Designing a nanobody against a DUF1311 protein

The target was a DUF1311 domain-containing protein from Geobacteraceae, possibly just one domain of the full protein. The binding site lay mostly on helices, where charged and polar side chains mix with a few hydrophobic ones.

Target sequence: MRGLTITVCLLTILLTATSSHSALKITETDRIDDAYSACLDKSKGVTANMNNCSGDAISKMDKRMNQVYKALMEKLPKPKQELLKNTQRKWLAWRTTEQDLSYALDPNEGGTLQSVSAGGFAYEMLKRRVQELERYLNELEL

Starting nanobody: QVQLVESGGGLVQAEGSLRLSCLVSGDIFDIYILGWYRQAPGKQREFVARINDEDDTKYADSVRGRFTISKDNSKKTLYLQMGSLQPEDTAVYYCRLDQSITYWGQGTQVTVSS

Folding the sequences together gives this model.
Amino acid sequence: MRGLTITVCLLTILLTATSSHSALKITETDRIDDAYSACLDKSKGVTANMNNCSGDAISKMDKRMNQVYKALMEKLPKPKQELLKNTQRKWLAWRTTEQDLSYALDPNEGGTLQSVSAGGFAYEMLKRRVQELERYLNELEL
Amino acid sequence: QVQLVESGGGLVQAEGSLRLSCLVSGDIFDIYILGWYRQAPGKQREFVARINDEDDTKYADSVRGRFTISKDNSKKTLYLQMGSLQPEDTAVYYCRLDQSITYWGQGTQVTVSS
């Protein structure tokens, strides 16, 4: 029964070749997130510096969203392009109202920490949506 | 970095007209909403009109039929044509862009005298 050993080796090679492929696609979002965390660490809790960190991170993640959205639109056939446009438009509307609710419910209302919390929340909503779009793009690029 | 710059505000008599402009500099995404908001003294900022990337429009009830929102994509400019102006329209008018985040302009004063 020596032939089963050769077949198992071929299957193992095939499985390892397919498994390494998807883990590497999210590195730019991770770089932005790491830079944001490092910026916050260097801010020493000063609210003006923390707000600058959030502004920079949001700007970079904003550009990343546009890149991923455009890449998706280039790969999708027109009926699916309309689905993506629709969901992105609904996300935009939802994000606006969710940001308003989060700001209104902030326990730091009226203090300087409220702007810091709002910036962090806006960044996290943006990052989460970018990661969702990146997952779609990764599936198309397989 | 996105920036919004409003212009065209000023003093006008009741029943007059003004056209506001908002120049958008920086990257505009494929999916966006451009809008006008206003804030009268002692009041909260309120919605006036919006237009999206497909030219779909919406107006506040208080301005419908008197104001017209439009845009010129080649000039990256948003417009608000305001007609039949009344003293109650006196406010600072703000341009707003929603794409991945929200951007605001500095505002332009509109004053309607009786």
């Amino acid at each position: 029964m020596r032939g089963l050993t050769i077949t198992v080796c071929l299957l193992t090679i095939l499985l390892t070749a397919t498994s390494s492929h998807s883990a590497l696609k999210i590195t730019e979002t991770d770089r932005i997130d790491d830079a944001y965390s490092a910026c916050l660490d260097k801010s020493k809790g000063v609210t003006a510096n923390m707000n600058n960190c959030s502004g920079d991170a949001i700007s970079k993640m904003d550009k990343r969203m546009n890149q991923v959205y455009k890449a998706l639109m280039e790969k999708l056939p027109k009926p699916k392009q309309e689905l993506l446009k629709n969901t992105q438009r609904k996300w935009l509307a939802w994000r606006t109202t969710e940001q308003d609710l989060s700001y209104a419910l902030d326990p730091n209302e009226g203090g300087t920490l409220q702007s810091v919390s709002a910036g962090g929340f806006a960044y996290e909503m943006l990052k989460r949506r970018v990661q969702e779009l990146e997952r779609y793009l990764n599936e198309l690029e397989l | 970095q996105v920036q919004l710059v409003e212009s065209g505000g000023g003093l006008v008599q009741a029943e007059g007209s003004l056209r506001l402009s908002c120049l958008v500099s920086g990257d505009i995404f494929d999916i966006y909403i451009l809008g006008w908001y206003r804030q009268a003294p002692g009041k909260q900022r309120e919605f006036v009109a919006r237009i999206n990337d497909e030219d779909d429009t919406k107006y506040a009830d208080s301005v419908r039929g008197r104001f017209t929102i439009s845009k010129d994509n080649s000039k990256k400019t948003l417009y608000l044509q305001m007609g039949s102006l009344q003293p109650e329209d006196t406010a600072v008018y703000y341009c707003r862009l929603d794409q991945s985040i929200t951007y605001w302009g500095q505002g332009t004063q509109v004053t309607v005298s009786s």

Residues are numbered sequentially along each chain, not by an antibody scheme, and every mutation was in the binder. All structures and effects described here were predicted by a structural model and remain unverified by experiment.

The starting design served as the current lead. Its F29, in CDR1, packed against target D62 and N66, and the first mutant was F29R. When modelled, it came out far ahead. Arginine kept the N66 contact and formed a salt bridge with D62, while binder Y37 gained a hydrogen bond to target D100. A positive charge probably suited the acidic D62 better than an aromatic ring did. F29R was carried forward.

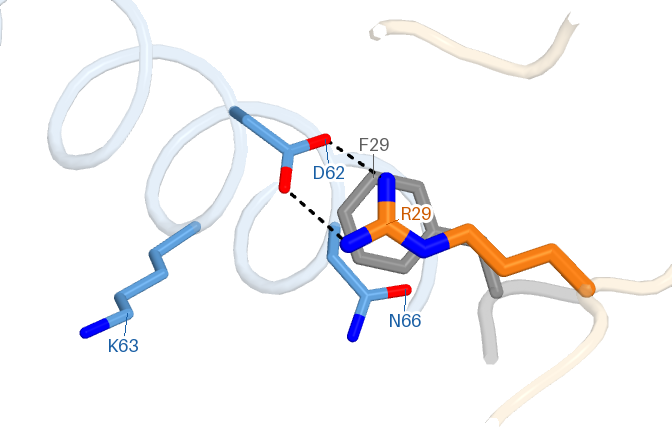
F29R beside target D62, K63 and N66, with the old side chain gray, the new one orange and target residues blue. Throughout, dashed lines are the polar contacts of just the one model drawn; only those that persist from model to model count as bonds in the text.

The next mutant combined I33Y and S100L. I33, in CDR1, lay against target L92 and A93. S100, in CDR3, hydrogen-bonded to target D62 and, through its backbone, to target R95. Relative to the current lead, the pair made the predicted interaction much weaker. No reliable pose emerged, and either larger side chain might have crowded the interface.

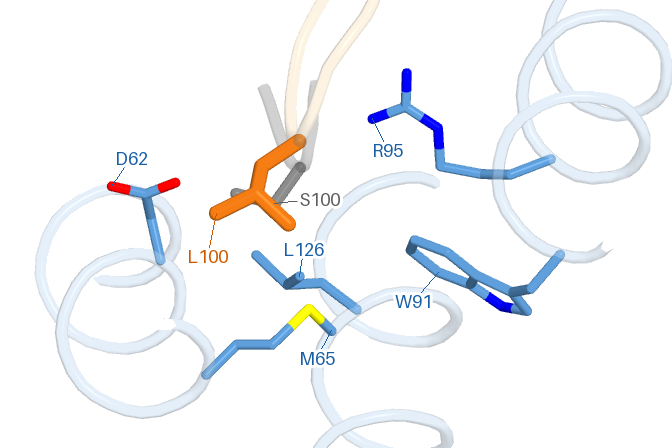
S100L with target D62, M65, W91, R95 and L126.

R29D and S100A altered two residues that both bonded to target D62. This mutant was expected to bind far less tightly than the current lead, and it could not be placed with confidence. An aspartate facing D62 would plausibly be repelled, although the lost serine hydroxyl might also have mattered.

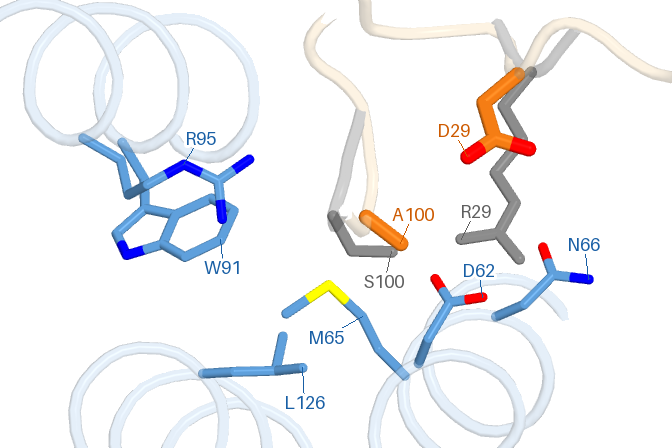
S100A and R29D laid onto the earlier design's pose, near target D62, N66 and R95.

N52F changed a CDR2 residue that only grazed target R89. Predicted affinity sank far below that of the current lead. The phenylalanine packed on R89, but the pose shifted, binder I31 left target K85, and binder Y37 left target D100. Accommodating the ring apparently cost more elsewhere than it gained locally.

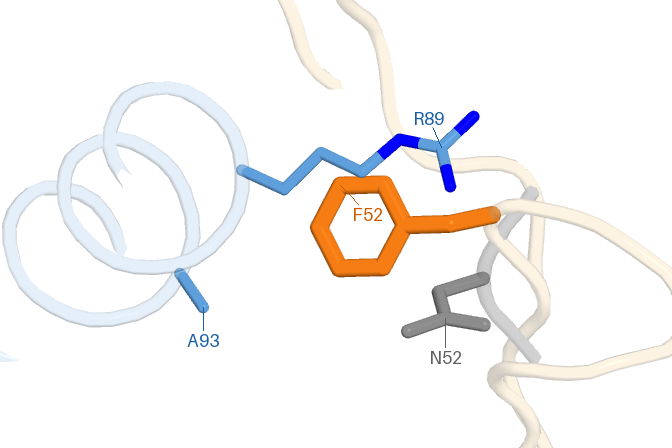
N52F with target R89 and A93.

I31T was paired with S100R. I31, in CDR1, rested on target K85, Q88 and R89, while S100 bonded to target D62 and R95. The computed result was a loss in affinity. Threonine no longer reached Q88. The new arginine formed a salt bridge with D62 and touched target M65 and N66, but binder R29 lost its own bridge and its N66 contact. The two arginines may have competed for one carboxylate.

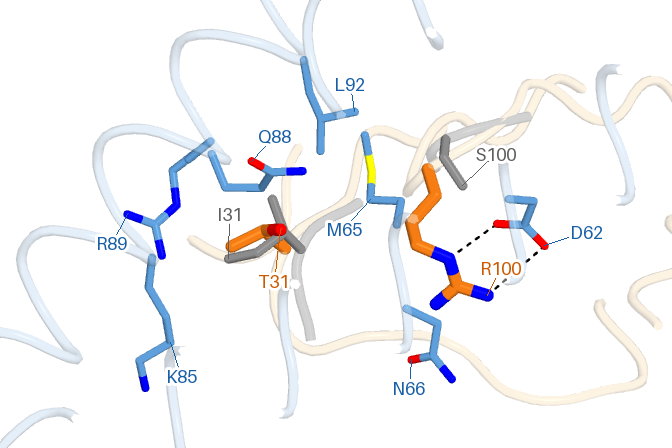
S100R and I31T with target D62, M65, N66, K85, Q88 and R89.

R96I replaced a CDR3 arginine that hydrogen-bonded to target Q99 and formed a salt bridge with target D100. In the model it came out about level with the current lead, which was retained. Isoleucine made no lasting target contact, but binder D30 and D98 gained hydrogen bonds to target Y69 and T96, respectively. These may have compensated, or the salt bridge may have been worth little.

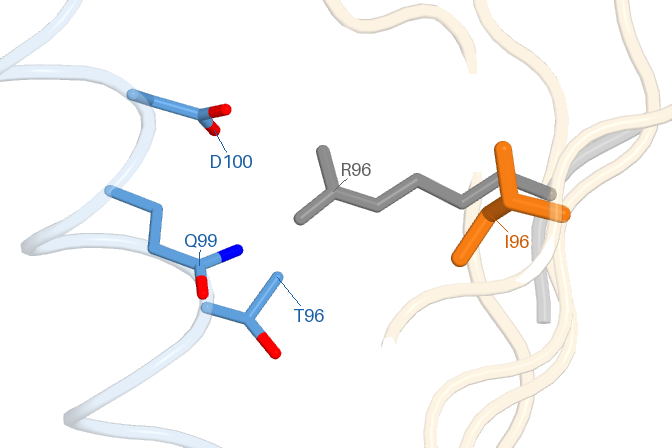
R96I with target T96, Q99 and D100.

R96H changed the same arginine, the partner of target Q99 and D100. It made the predicted interaction weaker. Histidine also lacked a steady contact, and this time binder T102 lost its hydrogen bond to target Q99, with no gain at target Y69. Since isoleucine was tolerated, these surrounding differences seemed a likelier cause than the missing salt bridge alone.

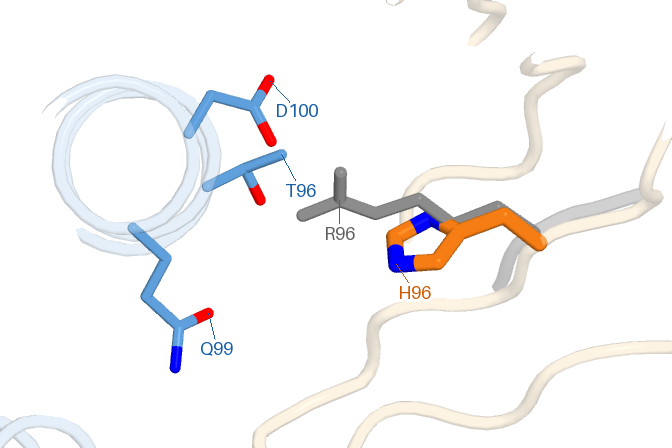
R96H with target T96, Q99 and D100.

I31A shortened the side chain lying across target K85, Q88 and R89. The mutant was predicted to bind much less tightly than the current lead. Alanine touched only R89, and binder Y37 and R96 each lost a contact as well. Position 31 probably needed enough bulk to cover the nonpolar stems of these long target side chains.

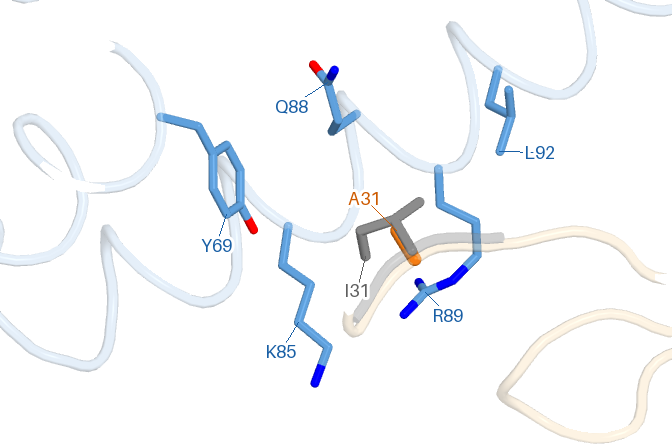
I31A with target Y69, K85, Q88, R89 and L92.

S100H changed only the serine that bonded to target D62 and R95. Expected affinity fell far below that of the current lead, and no dependable pose was found. A rigid ring may have fitted poorly where the CDR3 backbone approached the target, though there were no contacts to confirm this.

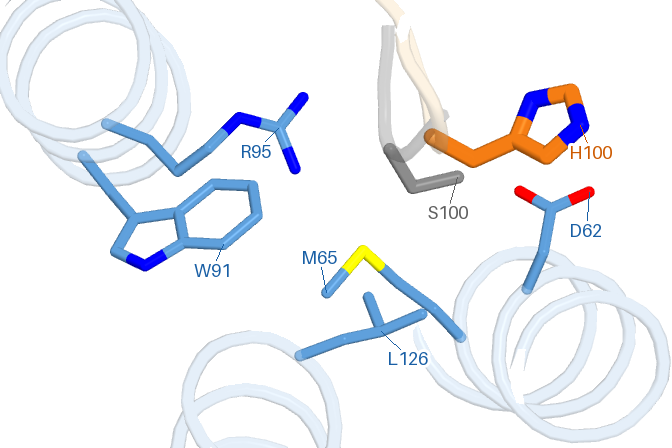
S100H laid onto the earlier design's pose, near target D62, M65, W91 and R95.

R96K came with D98Y. R96 engaged target Q99 and D100, and D98, also in CDR3, packed on target L92 and T96. The prediction was a large loss in affinity. Lysine kept the charge but held no steady contact, tyrosine packed only on L92, and binder I33 lost target L92 and A93. The tyrosine may have displaced I33, but the two mutations could not be judged separately.

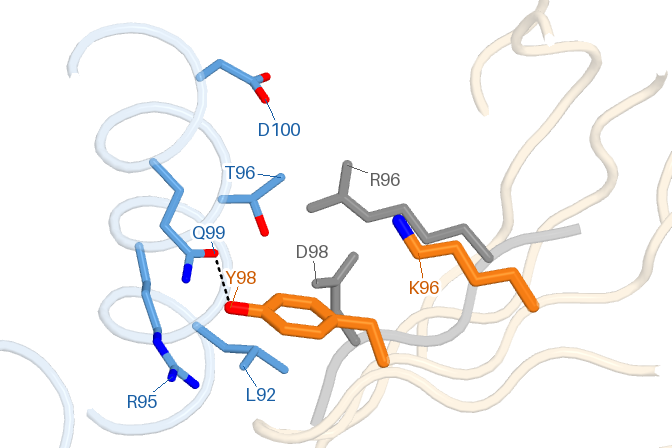
D98Y and R96K with target L92, R95, T96, Q99 and D100.

D98I and T102L made two CDR3 positions hydrophobic. D98 lay against target L92 and T96, and T102 hydrogen-bonded to target Q99. The modelled mutant finished far behind the current lead. Both new residues packed against the same partners, but the hydrogen bond was gone, as was a negative charge near target R95. Packing alone seemed a poor substitute on this polar surface.

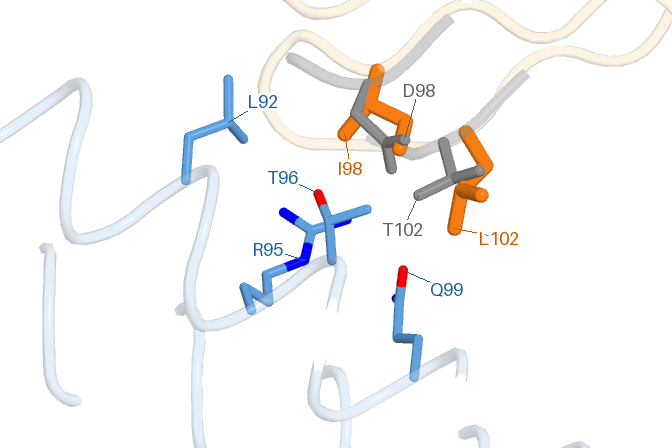
D98I and T102L with target L92, R95, T96 and Q99.

D98N and S100D moved a negative charge along CDR3, from the residue on target L92 and T96 to the one bonded to target D62 and R95. The computed interaction became much weaker, with no trustworthy pose. Repulsion between the new aspartate and D62 was one possible cause, and neutralizing position 98 was another.

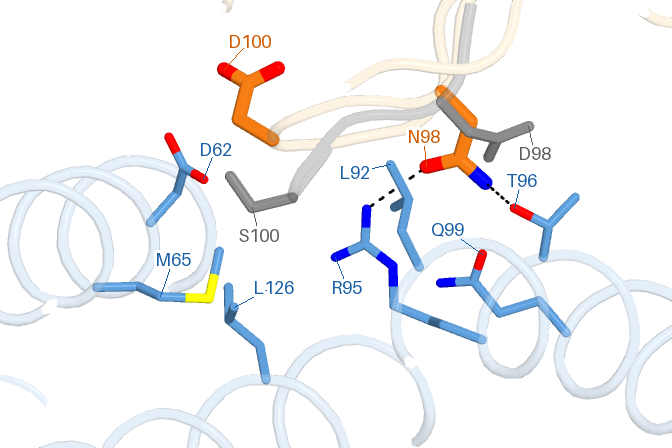
D98N and S100D with target D62, L92, R95 and T96.

R29N and T102E altered the arginine paired with target D62 and the threonine bonded to target Q99. This mutant was expected to bind far less tightly than the current lead. Asparagine hydrogen-bonded to target N66, while glutamate hardly reached Q99. The new bond probably could not make up for the lost polar interactions.

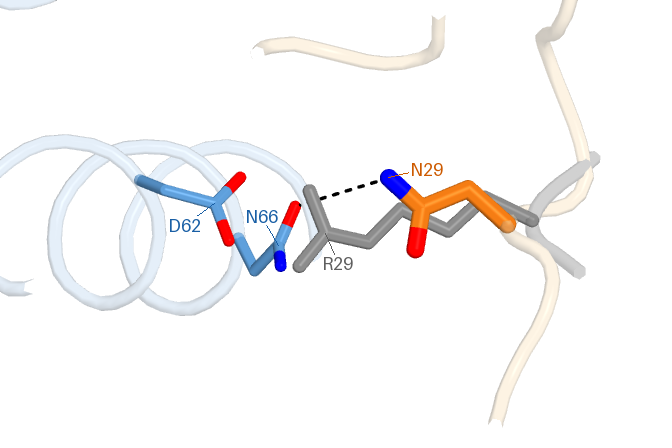
R29N with target D62 and N66.

R29L changed only the arginine, which bridged to target D62 and packed on target N66. Predicted affinity dropped far below that of the current lead. Leucine kept the N66 packing, so the missing salt bridge was the clear difference. Like the comparison with phenylalanine, this suggested that position 29 needed its charge.

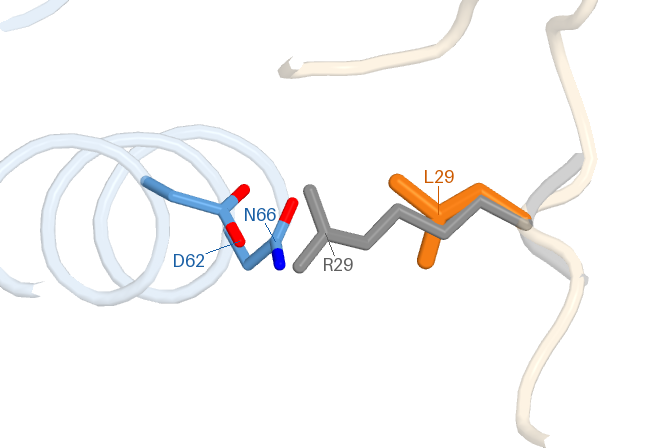
R29L with target D62 and N66.

S100E replaced the serine bonded to target D62 and R95. The model indicated a large loss in affinity. The nanobody took a different pose, in which glutamate touched target Y69 and K85 and formed a salt bridge with target R89. A carboxylate was probably unwelcome beside D62, and the new bridge did not make up for leaving the original arrangement.

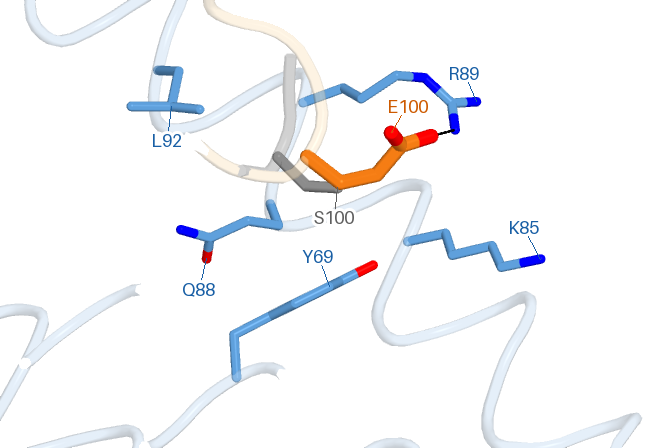
S100E, with the old binder laid onto the new pose, near target Y69, K85 and R89.

I31Y was combined with E54Q. I31 covered target K85, Q88 and R89, and E54, in CDR2, formed a salt bridge with R89. The mutant came out about even in the prediction, so the current lead stayed. Tyrosine packed on target Y69 and Q88 and hydrogen-bonded to Q88, while glutamine still packed on R89 without the bridge. Both changes may have been tolerated, or a gain may have offset a loss.

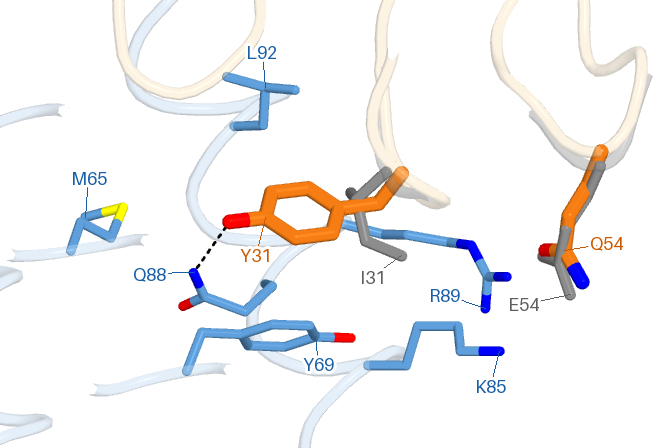
I31Y and E54Q with target Y69, K85, Q88 and R89.

D53E and D98Q lengthened two aspartates. D53, in CDR2, formed a salt bridge with target R89, and D98 touched target L92 and T96. Together they made the predicted interaction much weaker. Glutamate preserved the bridge, but glutamine lost L92, and binder Y37 came away from target D100. Suspicion fell on position 98, although it was never mutated alone.

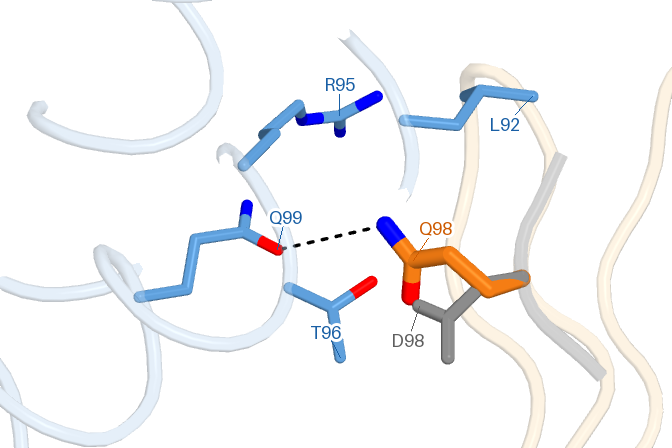
D98Q with target L92, R95, T96 and Q99.

E54L and S100G changed the glutamate bridged to target R89 and the serine bonded to target D62 and R95. This mutant was predicted to bind more tightly than the current lead. Leucine still packed on R89, glycine kept the backbone bond to R95, and binder D98 gained a hydrogen bond to target T96. Both old side-chain bonds were lost, so the contacts did not fully explain the gain. Glycine may have let the loop settle, or leucine may have suited the stem of R89. Both mutations were kept.

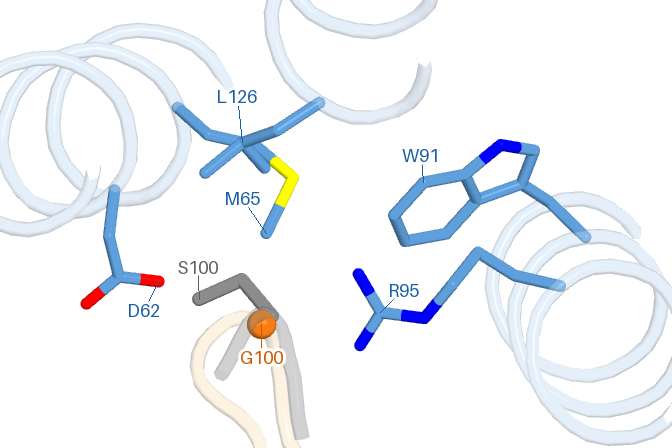
S100G with target D62, M65, W91, R95 and L126.

That mutant was the best overall. It carried F29R, E54L and S100G, and its predicted binding was far better than that of the starting design, with a confidently modelled interface.

Final nanobody: QVQLVESGGGLVQAEGSLRLSCLVSGDIRDIYILGWYRQAPGKQREFVARINDLDDTKYADSVRGRFTISKDNSKKTLYLQMGSLQPEDTAVYYCRLDQGITYWGQGTQVTVSS

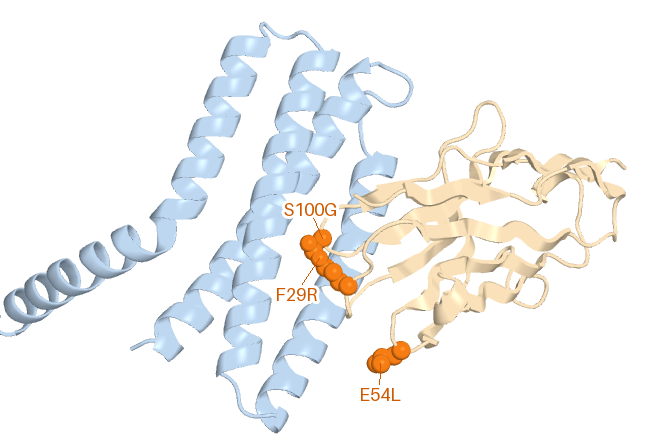
The final complex, with the target pale blue, the binder pale orange and side chains that differ from the start as orange spheres.

For this target, the predictions most clearly favored arginine at binder position 29, facing target D62, and a substantial side chain such as isoleucine at 31, across target K85, Q88 and R89. They favored glycine or serine at binder 100, with its backbone bonded to target R95. Target R89 was well served by a salt bridge from binder D53 and packing from position 54, which did not need a charge.

The best model also kept binder D98 paired with target R95 and binder T102 bonded to target Q99, though these were only ever changed alongside other positions. Binder R96 bridged to target D100 but could give way to isoleucine. Further support came from binder I33 on target L92 and A93, binder I101 on target I58, S59 and D62, framework Y37 on target D100, and framework Q44 and R45 on target Y103.

The predictions argued against uncharged or acidic residues at binder 29, alanine at 31, phenylalanine at 52, histidine at 96, and bulky or acidic side chains at 100. They did not reward a new contact that came at the expense of the established pose.